The target is a rubrerythrin diiron-binding domain-containing protein from Bacillales.

Target sequence: MNLYGAYYRPSTSPDAALAGDLIKAINGEFSAITCYEQLAKLAPSENARKRILEIRDDEARHLRFFQQAYRHLTGQTSEPVQTETCPKQYKEGLISSFLDEQETVDFYLKMSDRAQDPTLKDTLRRIAMDEQNHAVWFLYLLNHG

Starting binder: MTEREKRIIELNKQFDEAFEEHQALAAIGMAATKEQHIRFNELEVILFRLHVFKAGLQTKAEEYKKLKAYLDKLKS

Here is the predicted structure of the unmutated complex.
Amino acid sequence: MNLYGAYYRPSTSPDAALAGDLIKAINGEFSAITCYEQLAKLAPSENARKRILEIRDDEARHLRFFQQAYRHLTGQTSEPVQTETCPKQYKEGLISSFLDEQETVDFYLKMSDRAQDPTLKDTLRRIAMDEQNHAVWFLYLLNHG
Amino acid sequence: MTEREKRIIELNKQFDEAFEEHQALAAIGMAATKEQHIRFNELEVILFRLHVFKAGLQTKAEEYKKLKAYLDKLKS
Repeated sequence: MNLYGAYYRPSTSPDAALAGDLIKAINGEFSAITCYEQLAKLAPSENARKRILEIRDDEARHLRFFQQAYRHLTGQTSEPVQTETCPKQYKEGLISSFLDEQETVDFYLKMSDRAQDPTLKDTLRRIAMDEQNHAVWFLYLLNHG
Repeated sequence: MTEREKRIIELNKQFDEAFEEHQALAAIGMAATKEQHIRFNELEVILFRLHVFKAGLQTKAEEYKKLKAYLDKLKS
């Protein structure tokens, strides 16, 4: 068995589409980590800061999962790229974070619908639920603060 | 206390009650029933609507306009 034997499978459109989606997920999670670190520094209270950092930690866990999934699928790594500018004001940052989290929920559910591997489908749905919970926390912080 | 201030207090109370219910459903996670998932999604919309309405009472700035545009998109 050569170096590619365990991971080699003739690729079809679904694998190519999934690889592209995983790159987008990796970049999105990396951007979220960066922006939430900045947002936490702008937070007006310690409780708000702690919650934002907990959300950031969830995004870091998601990033590691997507990186592992990409390597498993392709045998390669993808360098994360910052794809969004982080707002410099706290309230605008909460609004953009809420909207971005909602868009990410839709994206991960669509990825799950298209995924063929049952474990990947279930994990994507779990991550999507995490993102929806994040969106509600950003909305909570916006309402209280 | 003004009528507007009373309304804002009531909106915050409704928001916090819905948020607590939402968080309880979030804790169930993937084990939730179909009805619980539907309610989870409904509560997010309820929370969003309550915040937008409150923002309209307090400020008419960038926040209200941005969030209201998104809310209007969900209704279409």

All structures and changes in binding described here are computed predictions, not laboratory measurements.

Step 1 makes two replacements in the binder's first helix, N12G and F19Y. Against the target, this variant is predicted to perform far worse than its parent, the starting binder. In the parent, N12 hydrogen-bonds to target N143, and F19 rests against target V136, W137 and Y140. The variant cannot be placed reliably on the target, so its contacts are unknown, and this step alone cannot divide the blame.

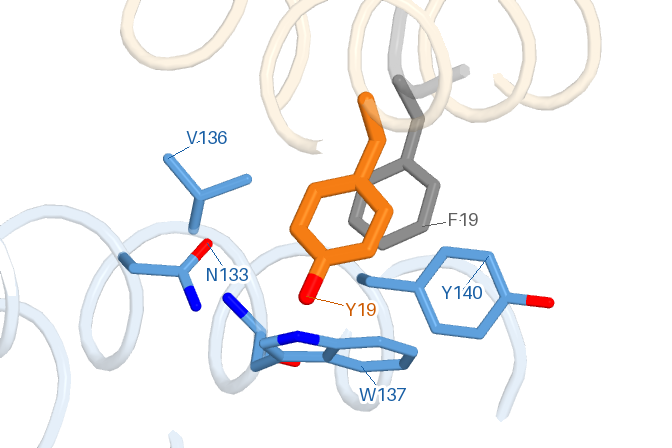
F19Y overlaid on the parent's pose, with the old side chain gray, the new one orange, and target N133, V136, W137 and Y140 blue. Only one of the repeated predictions is pictured each time, with dashes for its possible hydrogen bonds; some don't hold up in repeat predictions, and the text doesn't count them.

Step 2, F15Y in the same helix, seems to diminish predicted affinity sharply. The tyrosine keeps the phenylalanine's contacts with target L139, Y140 and N143 and adds H144, but binder N12 loses its hydrogen bond to N143. The extra hydroxyl may be hard to accommodate here. The parent stays.

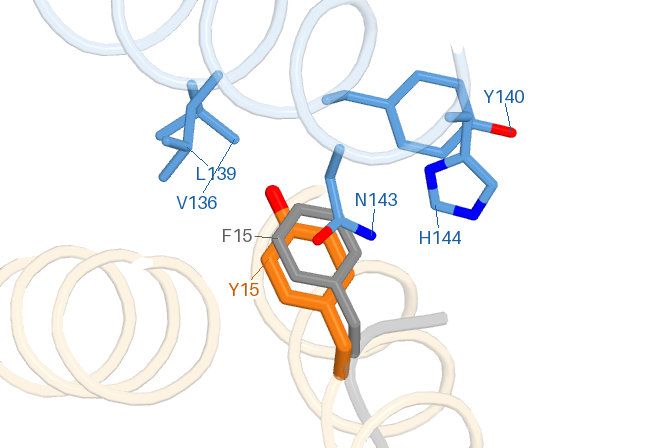
F15Y beside target V136, L139, Y140, N143 and H144.

Step 3 is F19Y alone: a variant to drop, expected to bind far worse. Again no reliable pose emerges, so this replacement is damaging even without N12G. Burying a hydroxyl without a partner is costly, which may explain why the surface formed by target V136, W137 and Y140 favors phenylalanine.

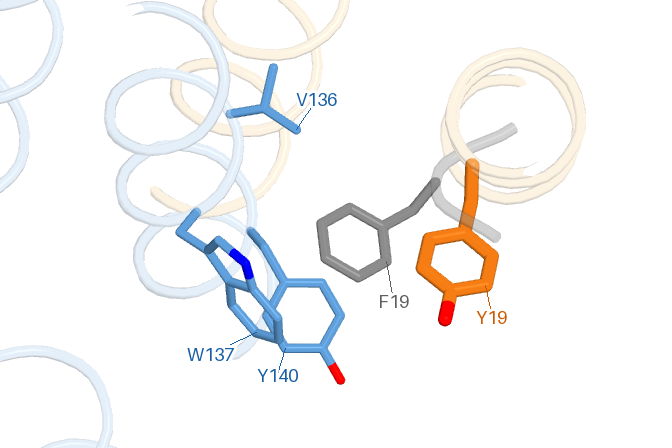
F19Y overlaid on the parent's pose, beside target V136, W137 and Y140.

Step 4 puts E44L into the second helix. The variant is predicted to perform far better and becomes the parent. The glutamate hydrogen-bonds to target Q102 and Q132 and touches V136; leucine lies against all three. Nearby, binder H22 and the backbone of F40 gain hydrogen bonds to Q132, while binder N41 loses its bond to Q132 and Q23 its bond to target W137. A plausible reading is that the glutamate's hydrogen bonds do not repay the cost of stripping water from its charge.

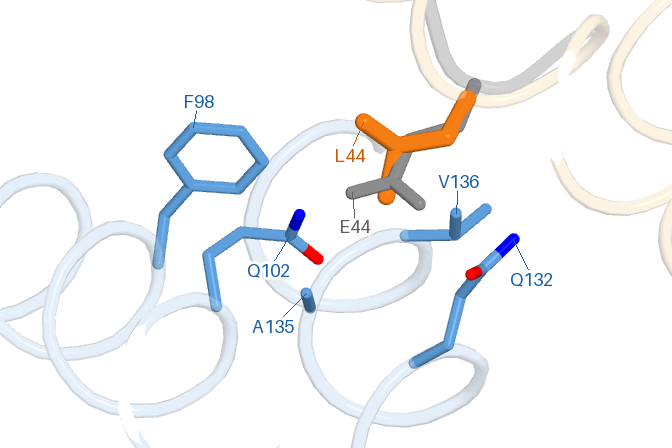
E44L among target F98, Q102, Q132, A135 and V136.

Step 5 combines A26Y in the first helix with T59G in a loop. The pair seems to enhance predicted affinity, and both are carried forward. Where alanine only grazes target N133, tyrosine reaches M129, D130 and N133 and hydrogen-bonds to D130. Position 59 makes no consistent target contact before or after, though glycine could ease the loop's turn. Neither replacement can be credited separately here.

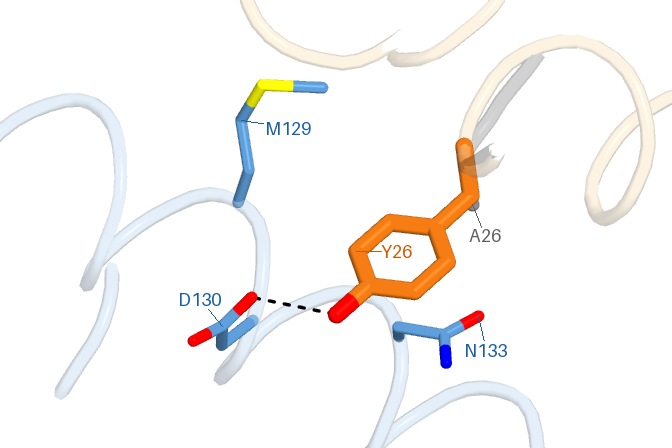
A26Y beside target M129, D130 and N133.

Step 6 pairs H22F in the first helix with A69D in the third: no predicted gain, no loss, and neither is kept. Phenylalanine touches target Q132, N133 and V136 but cannot make the histidine's hydrogen bond to Q132. Position 69 stays out of the interface. Ring contact may substitute for the bond, although a new bond from binder Y70 to target Q102 could also compensate.

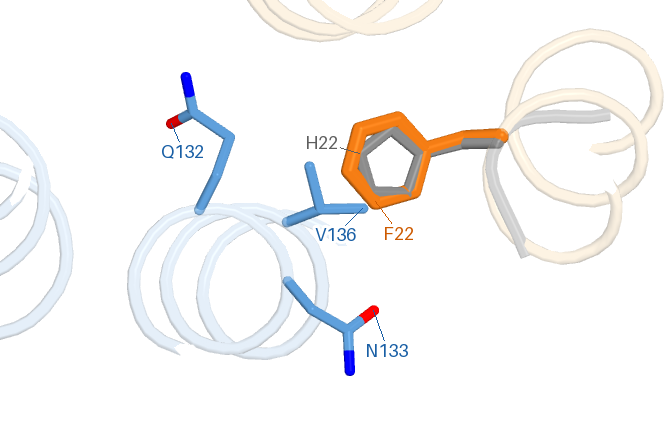
H22F beside target Q132, N133 and V136.

Step 7, Y26A, restores alanine while retaining G59. This variant is modelled to perform on par with the parent, which keeps Y26. The contacts with target M129 and D130 disappear, hydrogen bond included, leaving only a glancing touch on N133. The tyrosine thus looks dispensable, and its contacts do not account for the gain in step 5.

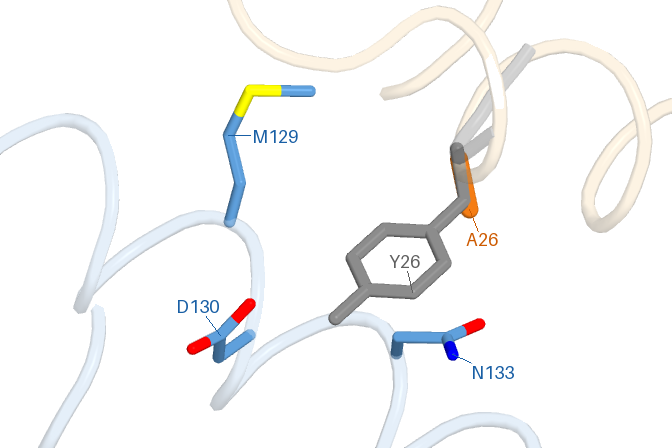
Y26A beside target M129, D130 and N133.

Step 8, Y26K with N41D, seems to leave predicted affinity intact, and the parent stays. Lysine covers the same target residues as tyrosine and forms a salt bridge with D130. In the second helix, either residue at 41 only brushes target Q132. Salt bridges near water often add little, and the indifference to alanine also suggests that position 26 contributes little.

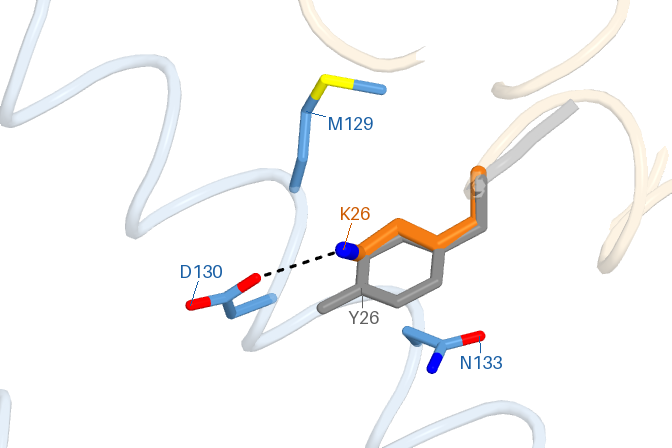
Y26K beside target M129, D130 and N133.

Step 9 joins F15L to Y70W in the third helix: a pair to drop, expected to bind worse. Leucine gives up the ring's contacts with target L139, Y140 and H144 and scarcely reaches N143. Tryptophan keeps target L99 and Q102 but exchanges F98 for E103. Both replacements surrender nonpolar contact, so either could be responsible.

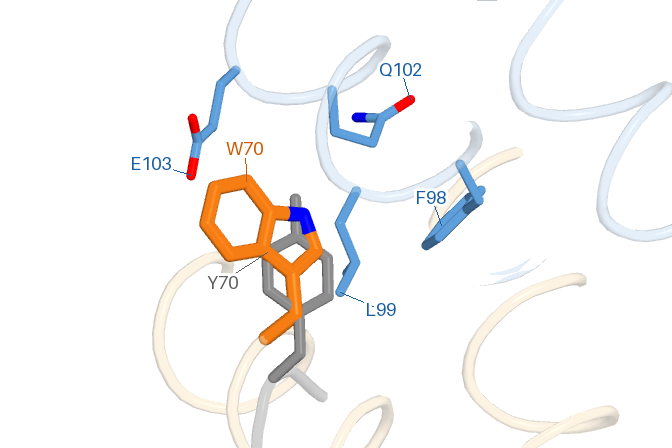
Y70W beside target F98, L99, Q102 and E103.

Step 10 places H37W in the second helix. Against the target, it is predicted to match the parent and is not kept. Tryptophan retains the histidine's contact with target M129 and extends to L109. Touching more of the target does not necessarily improve a design.

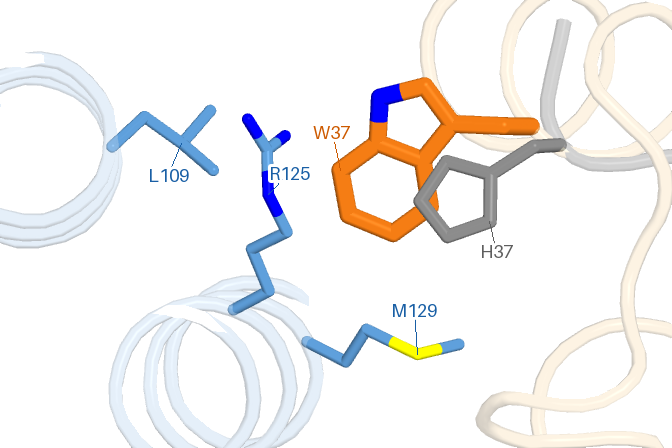
H37W beside target L109, R125 and M129.

Step 11, D16Q in the first helix with M30W in the following loop, appears to leave computed affinity unchanged. Glutamine loses the aspartate's hydrogen bond to target H144. Tryptophan lies against target D122 and R126, whereas methionine meets R125 and R126. Both positions may be tolerant, or their effects may cancel; neither replacement is retained.

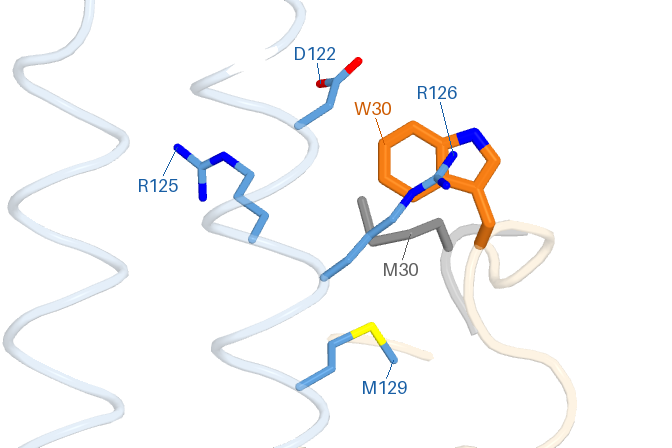
M30W beside target D122, R125, R126 and M129.

Step 12 is E63Q in the third helix: nothing gained or lost in predicted binding, so E63 stays. Glutamine preserves the contact with target I95 but gives up the salt bridge to K91, which suggests that this charge pair matters little.

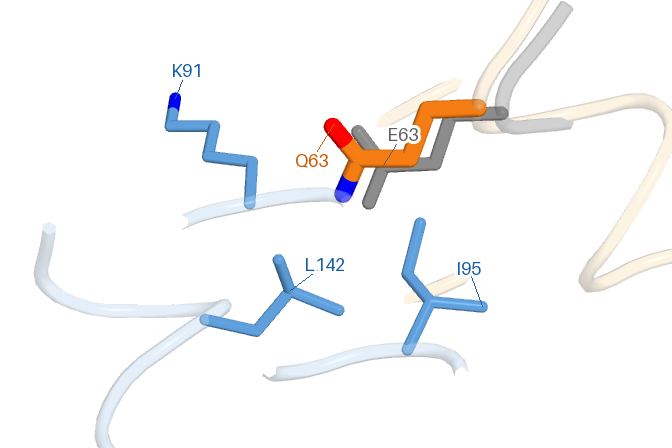
E63Q beside target K91, I95 and L142.

Step 13 adds a hydroxyl in the second helix with F40Y and removes one in the third with Y70F. The variant is expected to perform level with the parent and is set aside. Y40 keeps the contacts with target M129 and Q132 and adds a hydrogen bond to the M129 backbone. F70 holds target L99 and Q102 but loses F98. Unless the changes offset each other, neither hydroxyl seems decisive.

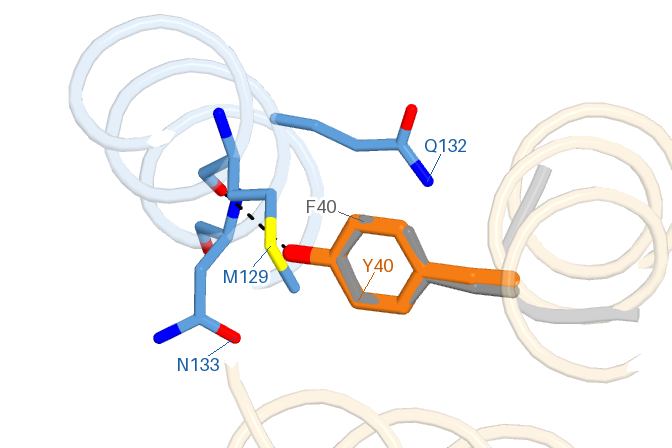
F40Y beside target M129, Q132 and N133.

Step 14, L47M in the second helix, seems to preserve modelled affinity, and leucine stays. Both side chains rest on target V136, so this spot apparently accepts either a branched or a flexible nonpolar group of similar size.

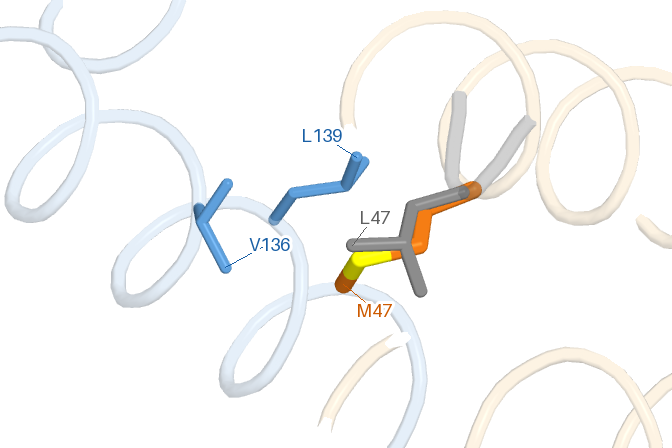
L47M beside target V136 and L139.

Step 15 is H22V: dropped, with worse predicted binding. Valine keeps target V136 but loses the N133 contact and the hydrogen bond to Q132. Binder F40 also loses its contact with target M129 and its backbone bond to Q132. The phenylalanine variant of step 6 lacks both bonds too and holds level, so the likelier problem is that valine lacks a ring's reach.

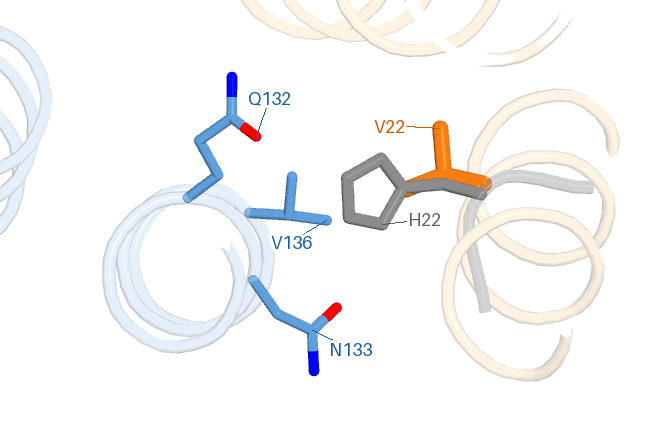
H22V beside target Q132, N133 and V136.

Step 16 makes F48L in the second helix. The variant is predicted to outperform the parent and replaces it. Leucine touches target F98 and L139, just as phenylalanine does. Meanwhile, binder L67 gains contact with F98 and Y70 hydrogen-bonds to target Q102, although binder L44 leaves V136. The smaller side chain may let the third helix settle more closely against the target.

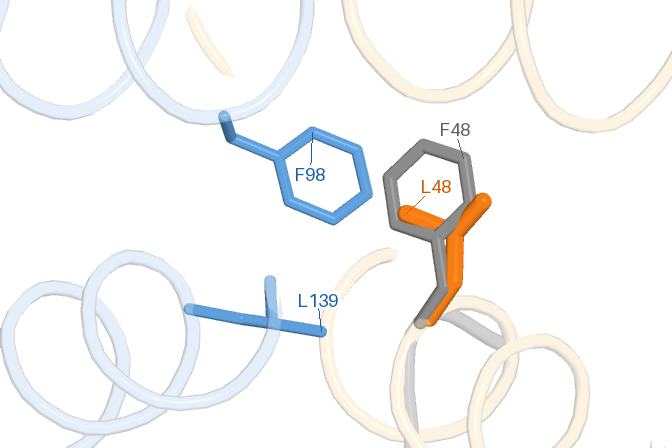
F48L beside target F98 and L139.

The best design of the series carries A26Y, E44L, F48L and T59G. Its interface is modelled with confidence, and it is predicted to bind far better than the starting binder.

Final binder: MTEREKRIIELNKQFDEAFEEHQALYAIGMAATKEQHIRFNELLVILLRLHVFKAGLQGKAEEYKKLKAYLDKLKS

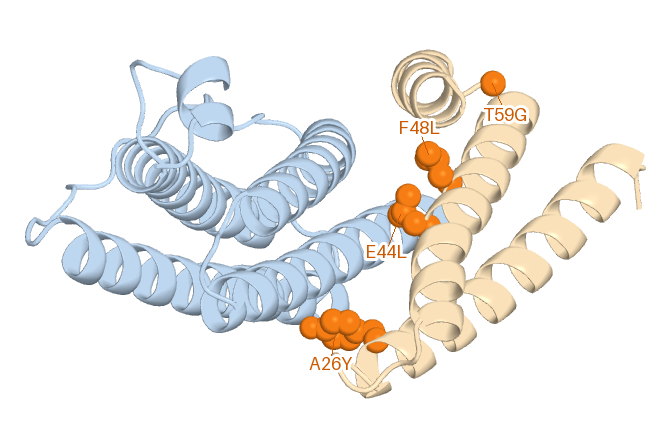
The final complex, with the target pale blue, the binder pale orange, and side chains that differ from the start as orange spheres.

For this target, the predictions favor an interface carried by well-fitted nonpolar side chains. In the binder's first helix, that means phenylalanine at 15 and 19, facing target V136, W137, L139 and Y140, and a ring at 22 that reaches target Q132 and N133. In the second helix, they favor leucine at 44, against target F98, Q102 and Q132, and leucine at 48, against F98 and L139. Binder positions 26, 37, 47 and 63 tolerate the alternatives tried, and salt bridges to target D130 or K91 bring no evident benefit. The choices predicted to be worth avoiding are tyrosine at 15 or 19, valine at 22, glutamate at 44 and the bulkier phenylalanine at 48.